# A minibinder against a Legionella coiled-coil protein

The target was a coiled-coil protein from Legionella.

Target sequence: MSLNEKYSNPHMVTLDFEIEYLKKKISYCNDQIAEFTNKIIVYRRENDKIQRDFLPYYNKDKQIYHEKIQTCEEILEVNKAQIKHHEIIMNKLEQRLEELKDELNRNQHRHGER

Starting binder: SDFLKELIELKLTTAKDVKDSAKETGDEESKEIAKFHLKKGKERMKEASDEVKEELKEQLKEAE

Backbone model:
């Protein structure tokens, strides 16, 4: 099937557009996962720094020390939740993308057999 | 460093992101996850200064 034949069919044009849209959304999810992964690295370093800098003063400022550590740990947990959320979205988008690629292949075979 | 502001902002943006995904999919589990992050963000917001509360006011509206 030529490109002109493919793009004169409105269903094939819509299918190609949706495939490219899904690819862009998947790329966005990967970028977000990378960003949240980098933030996890940053906040783990901050947690280590807090523990190192405040450990000699633990008995004097115990409440403040624990609050800073807990806050940093909560930030880490939310970043991990964002990664999991985007992984779930990406898996759904990849499944939909494969369905559309299969549909595109079937339509191309049907046209070639006609 | 102002970890509390960063934590509240992150909880609110996460609540909004999950809520928006739940609207697109109709997924009830995602709706509850969004409510959880919003609830925790509001709880931590109570600990924040008035300045931080004002700075995050619009993000709170978007997450609700």
């Amino acid at each position: 099937m030529s490109l002109n034949e493919k793009y004169s069919n409105p269903h094939m044009v819509t299918l190609d557009f949706e495939i490219e849209y899904l690819k862009k959304k998947i790329s966005y999810c990967n970028d977000q996962i990378a960003e949240f992964t980098n933030k996890i690295i940053v906040y783990r370093r901050e947690n280590d720094k807090i523990q190192r800098d405040f450990l000699p003063y633990y008995n004097k400022d115990k409440q403040i020390y624990h609050e800073k550590i807990q806050t940093c740990e909560e930030i880490l947990e939310v970043n991990k939740a964002q990664i999991k959320h985007h992984e779930i979205i990406m898996n759904k988008l990849e499944q939909r993308l494969e369905e559309l690629k299969d549909e595109l292949n079937r339509n191309q075979h049907r046209h070639g057999e006609r | 460093s102002d970890f509390l502001k960063e934590l509240i902002e992150l909880k609110l943006t996460t609540a909004k992101d999950v809520k928006d995904s739940a609207k697109e999919t109709g997924d009830e589990e995602s709706k509850e996850i969004a409510k959880f992050h919003l609830k925790k963000g509001k709880e931590r917001m109570k600990e924040a200064s008035d300045e931080v509360k004002e700075e995050l006011k619009e993000q709170l509206k978007e997450a609700e």

All structures and outcomes here were computed, not measured: each complex was predicted and then judged at its interface.

## The binder's first helix along target T71 to H86

With T13S, predicted affinity stayed put. Threonine and serine both only grazed target Q82, so the lost methyl group probably had little to do. The starting design remained the incumbent, the best design so far and the parent of the next mutant.

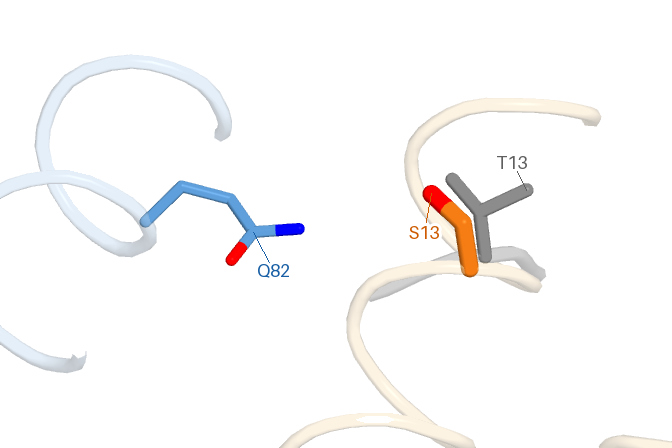
T13S beside target Q82, with the old side chain in gray, the new one in orange and the target in blue. The close-ups each come from a single predicted structure, whose polar contacts are dashed; the text follows the consensus of the predictions, so the two can differ.

According to the prediction, the D17S mutant bound worse than the incumbent. Binder D17 had hydrogen-bonded to target Q82, and the shorter, uncharged serine may have been unable to replace it. The mutant could not be placed reliably, so that remained an inference.

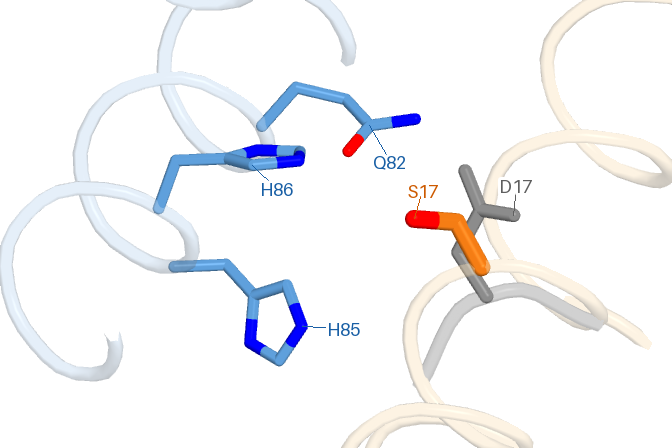
D17S near target Q82, H85 and H86.

L7K was a large loss for predicted binding. Binder L7 had rested against target T71, E74 and I75, whereas the lysine's position was uncertain. A charge probably suited this partly nonpolar patch poorly, even with a glutamate nearby.

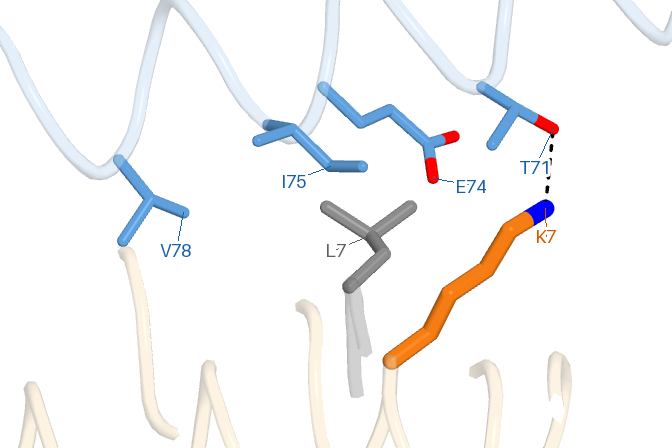
L7K with target T71, E74, I75 and V78.

With F3G/D17S/E24D, expected affinity fell. Binder F3 had nestled among target Y43, E46, I50, T71, C72 and I75, a site glycine has no side chain to fill, while binder E24 had only brushed target K25. No dependable pose emerged, and since D17S alone had also lost ground, the cost of removing the ring was unclear.

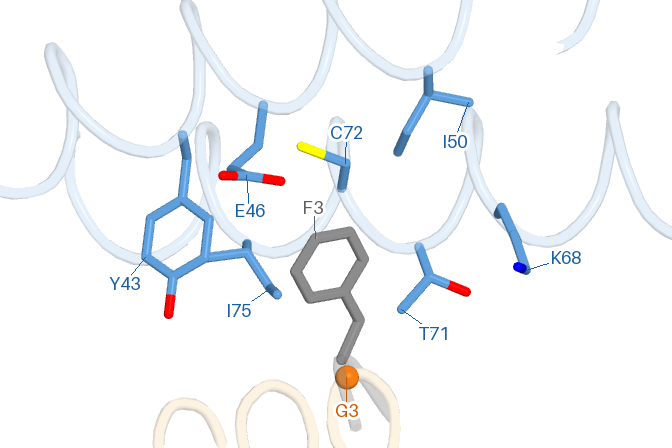
F3G, laid onto the earlier design's pose, among target Y43, E46, I50, T71, C72 and I75.

The D17I mutant was predicted to bind far worse than the incumbent. Its placement was unresolved, but an isoleucine side chain cannot hydrogen-bond to target Q82. Together with the milder loss from serine, this suggested that the site preferred a polar group with aspartate's reach or charge.

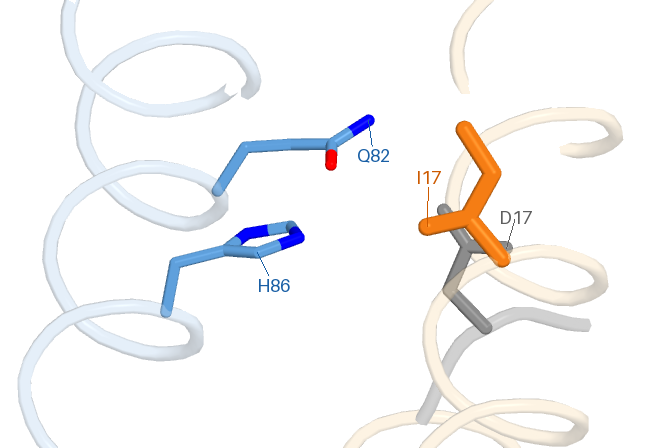
D17I near target Q82 and H86.

## Binder positions 21 and 14, facing target V78 to I89

S21E was a loss for modelled binding. Binder S21 had hydrogen-bonded to target H85. The longer, charged glutamate may have upset that geometry, although no trustworthy pose was available to show it.

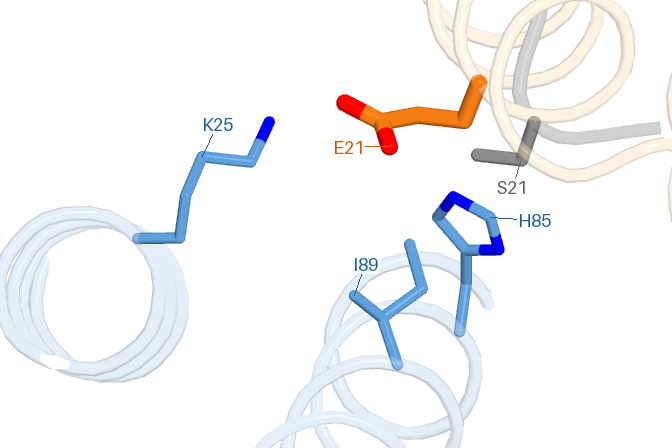
S21E with target K25, H85 and I89.

With S21Y, predicted affinity rose. In place of serine's hydrogen bond to target H85, the tyrosine lay against target H85 and I89 and hydrogen-bonded to K92. A broad ring with a polar tip plausibly covered surface that serine could not reach. This mutant became the incumbent.

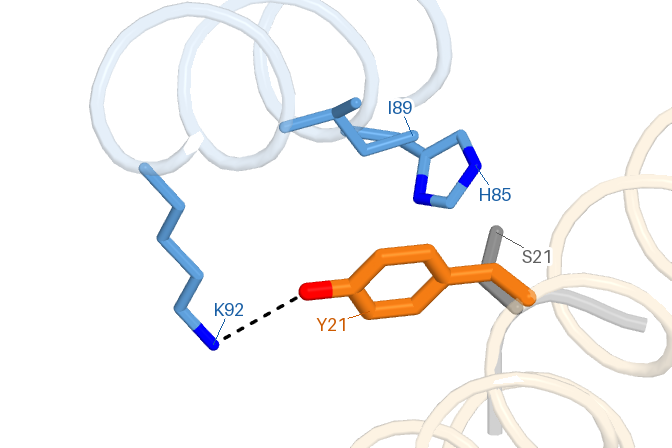
S21Y with target H85, I89 and K92.

According to the prediction, the T14A mutant bound better than the incumbent, and the swap was kept. Threonine had touched target V78 and Q82 and hydrogen-bonded to the latter; alanine simply sat against Q82. Binder E6 also traded its hydrogen bond to target Y43 for packing against I75. These contacts did not readily explain the gain, though alanine's strong preference for helices may have helped.

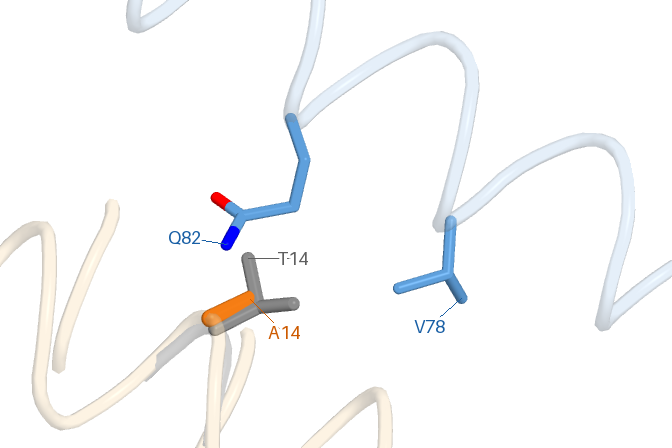
T14A beside target V78 and Q82.

## The binder's N-terminal end and the faces of both helices

F3L was binding-neutral in the prediction and was not kept. Phenylalanine had contacted target Y43, E46, I50, T71 and C72, while leucine reached only T71. Binder E6 regained its hydrogen bond to target Y43 but lost contact with K39 and I75, and binder L10 left target V78. The ring's extensive contacts apparently mattered less than they seemed to.

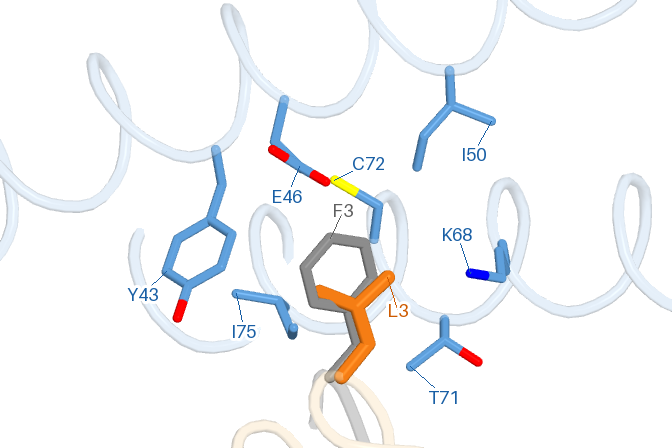
F3L among target Y43, E46, I50, T71 and C72.

With F3L/V18H/I33K, computed affinity increased, and all three swaps entered the incumbent. The binder settled into a different pose. Its L3 lay against target D61 and Y65, away from the phenylalanine's old site, and position 18 moved from target H85 to E74 and V78. On the second helix, K33 skimmed target E74 and E77, whereas isoleucine had made no lasting contact. Binder K11 lost its packing against target V78. No single swap could be credited, and later mutants started from this new arrangement.

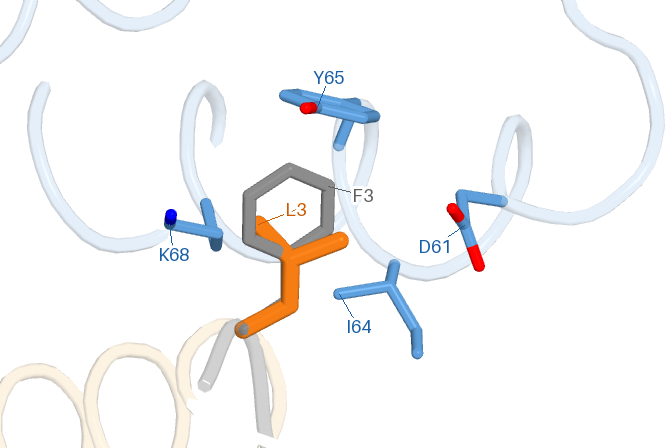
F3L near target D61, I64, Y65 and K68, with the old binder laid onto the new pose.

The K11N/T13W/D20H mutant was predicted to bind far worse than the incumbent. Binder K11 had hydrogen-bonded to target T71, which the shorter asparagine scarcely reached. W13 met target Y43 and I75 as threonine had, H20 added faint contacts with target Q32 and F36 to the one with Q82, and binder H37 came against target T71. The lost hydrogen bond or tryptophan's bulk might have been responsible, but neither was tested alone.

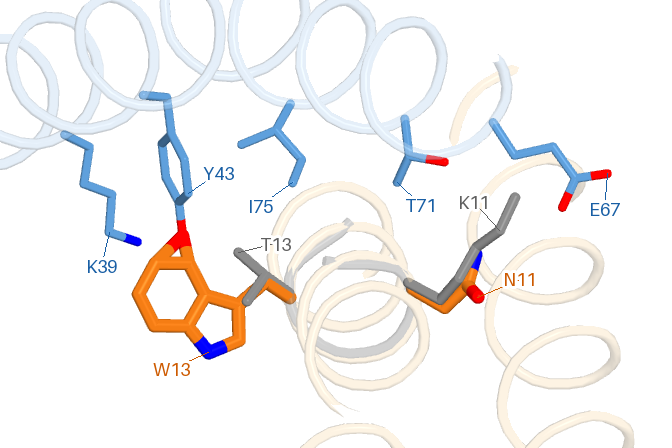
T13W and K11N with target K39, Y43, E67, T71 and I75.

K33L was a loss for predicted binding. Lysine had only fringed target E74 and E77, and leucine held no consistent contact. Such light contacts explained little, but attraction between opposite charges acts at a distance and may have favored lysine.

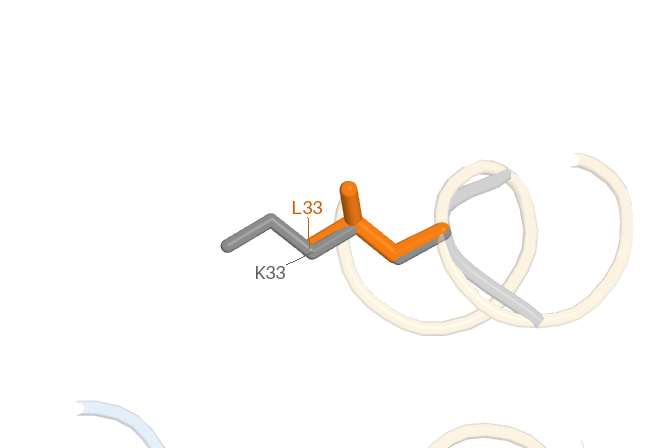
K33L, with the old binder laid onto the new pose and no target residue close enough to draw.

With L7Y/A14Y/E24M, expected affinity dropped sharply. Binder position 7 went from target E67 and K68 to I64 and E67, hydrogen-bonding to the latter. Y14 extended alanine's contact with target I75 to T71 and E74, with a hydrogen bond to E74. M24 still touched target H85 but lost glutamate's hydrogen bond there and its contact with H86. The pose changed too, bringing binder L3 and E6 to target Y57 and giving binder T13 a hydrogen bond to target Y43. The bulky rings may have displaced the helix, though the swaps' effects could not be separated.

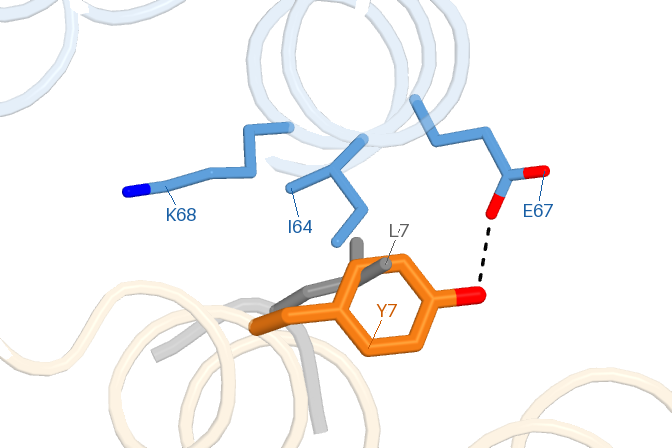
L7Y with target I64, E67 and K68.

## Binder positions 18 to 24, facing target E74 to H86

According to the prediction, the Y21I mutant bound far worse than the incumbent. Binder Y21 by now lay across target V78, A81 and Q82; with isoleucine, the binder moved and this position met target H85 and I89. A branched aliphatic side chain apparently could not stand in for the flat ring.

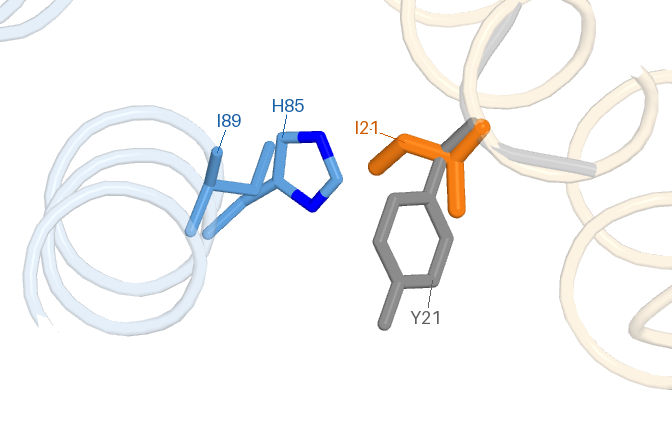
Y21I near target H85 and I89, with the old binder laid onto the new pose.

Y21E was a loss for computed binding. The binder again shifted, taking position 21 from target V78, A81 and Q82 to H85 and I89. A flexible, charged side chain was probably a poor match for the partly nonpolar patch that tyrosine had covered.

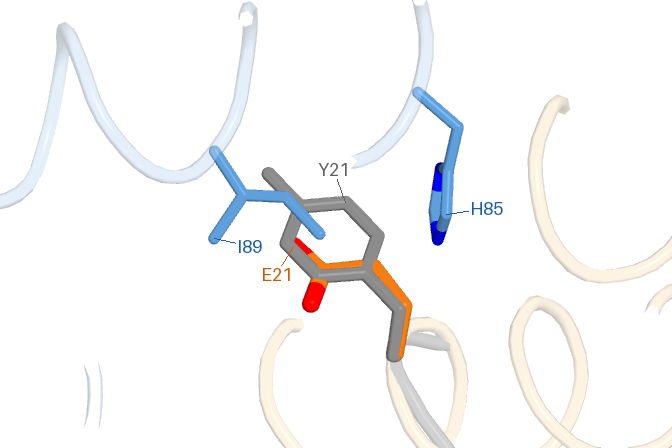
Y21E beside target H85 and I89, with the old binder superimposed on the new pose.

With H18F, predicted affinity held about level, and histidine stayed. It had leaned on target E74 and V78, whereas phenylalanine found no stable partner, which suggested that those contacts were dispensable.

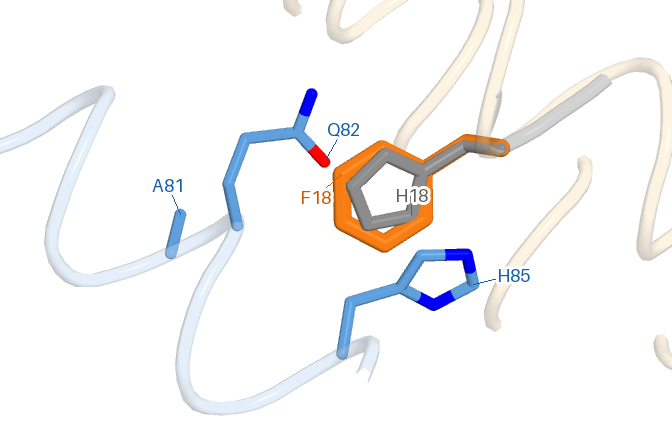
H18F with target A81, Q82 and H85, the old binder overlaid on the new pose.

The E24Y mutant was predicted to bind much like the incumbent and was not adopted. Glutamate had hydrogen-bonded to target H85 and packed against H85 and H86, while tyrosine only brushed target Y28, Q82 and H85. The hydrogen bond may have been worth little in competition with water.

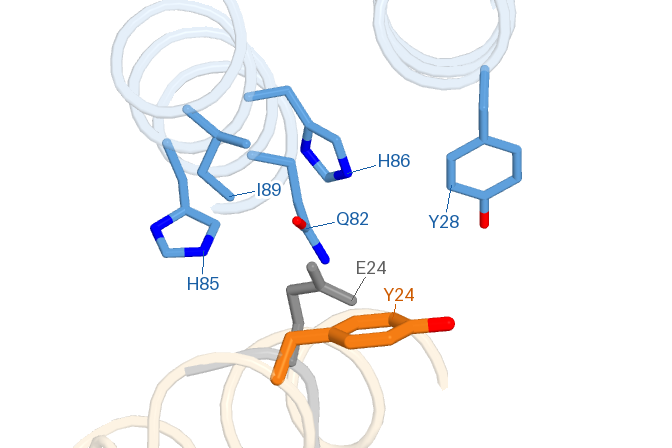
E24Y among target Y28, Q82, H85, H86 and I89.

Y21S, a return to the starting residue, was a loss for predicted binding. As the binder moved, position 21 left target V78, A81 and Q82 to hydrogen-bond with H85 and touch I89. Binder E6 and H18 gained hydrogen bonds to target Y43 and H85, respectively, and binder E24 met the target's own Y21. These additions apparently did not make up for the ring.

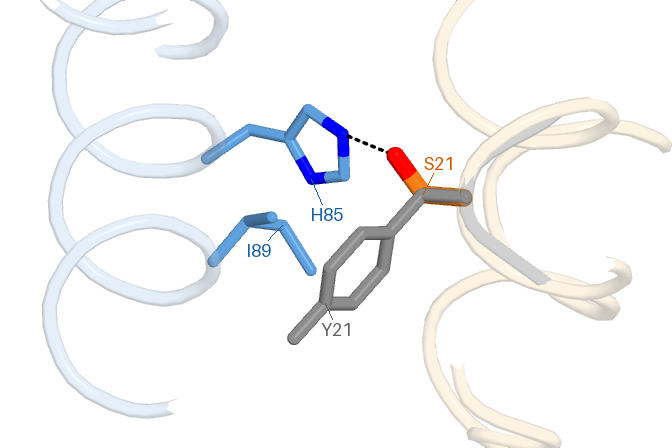
Y21S near target H85 and I89, with the old binder laid onto the new pose.

## The binder's first helix beside target K39, Y43 and E46

With E6Y/L10K/D17N, modelled affinity fell steeply. Binder E6 had formed a salt bridge with target K68 while sitting near the like-charged E46; tyrosine instead lay against target I50 and F54. Binder L10 had packed against target Y43, K68 and T71, whereas lysine paired with target E46 and touched C72 and I75. Binder D17's salt bridge to target K39 and hydrogen bond to N79 gave way to glancing contacts. Binder D2 and L3 also reached target F54, and L3 met target I64. Adding a charge at position 10 or removing one at 17 could have explained the loss, but no swap was isolated.

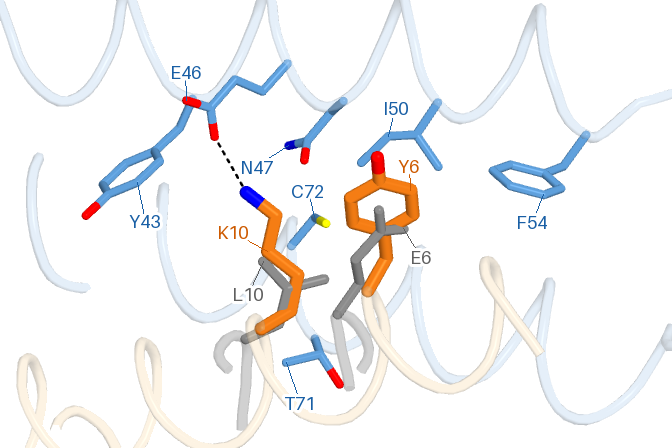
L10K and E6Y with target Y43, E46, I50, F54, T71 and C72.

## The whole interface

The best design carried F3L/T14A/V18H/S21Y/I33K. It was predicted to bind far better than the start, and its interface was modelled with confidence.

Final binder: SDLLKELIELKLTAAKDHKDYAKETGDEESKEKAKFHLKKGKERMKEASDEVKEELKEQLKEAE

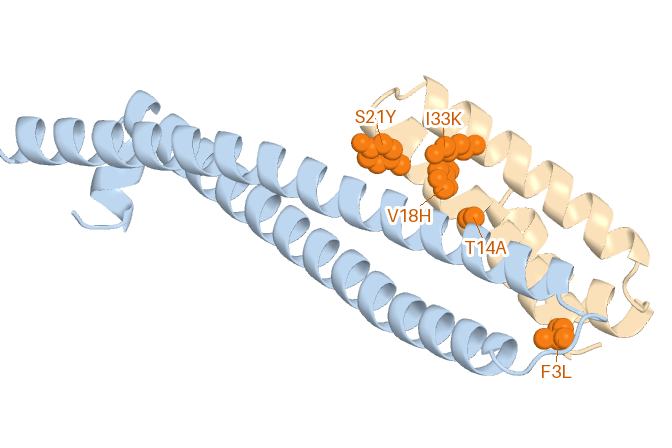
The final complex, with the target in pale blue, the binder in pale orange and side chains that differ from the start as orange spheres.

The predictions favored a binder whose first helix carried the interface, running from target D61 to H86. The clearest preference was for tyrosine at binder position 21, over target V78, A81 and Q82: serine, glutamate and especially isoleucine each changed the pose and weakened predicted binding. A small alanine was favored over threonine at position 14, which ended up against target I75. Aspartate was favored at 17, finally pairing with target K39 and N79, although its single swaps were tested only in the earlier pose.

The preferred design also kept leucines at binder positions 7 and 10, a lysine at 11 hydrogen-bonded to target T71, and a lysine at 33 near target E74 and E77. The evidence for positions 10 and 11 came only from combined swaps. Binder positions 3, 13, 18 and 24 each tolerated the single swap tried there. The predictions argued against lysine at 7, serine or isoleucine at 17 and leucine at 33, and more tentatively against a charge at 10 or large rings at 7, 13 and 14.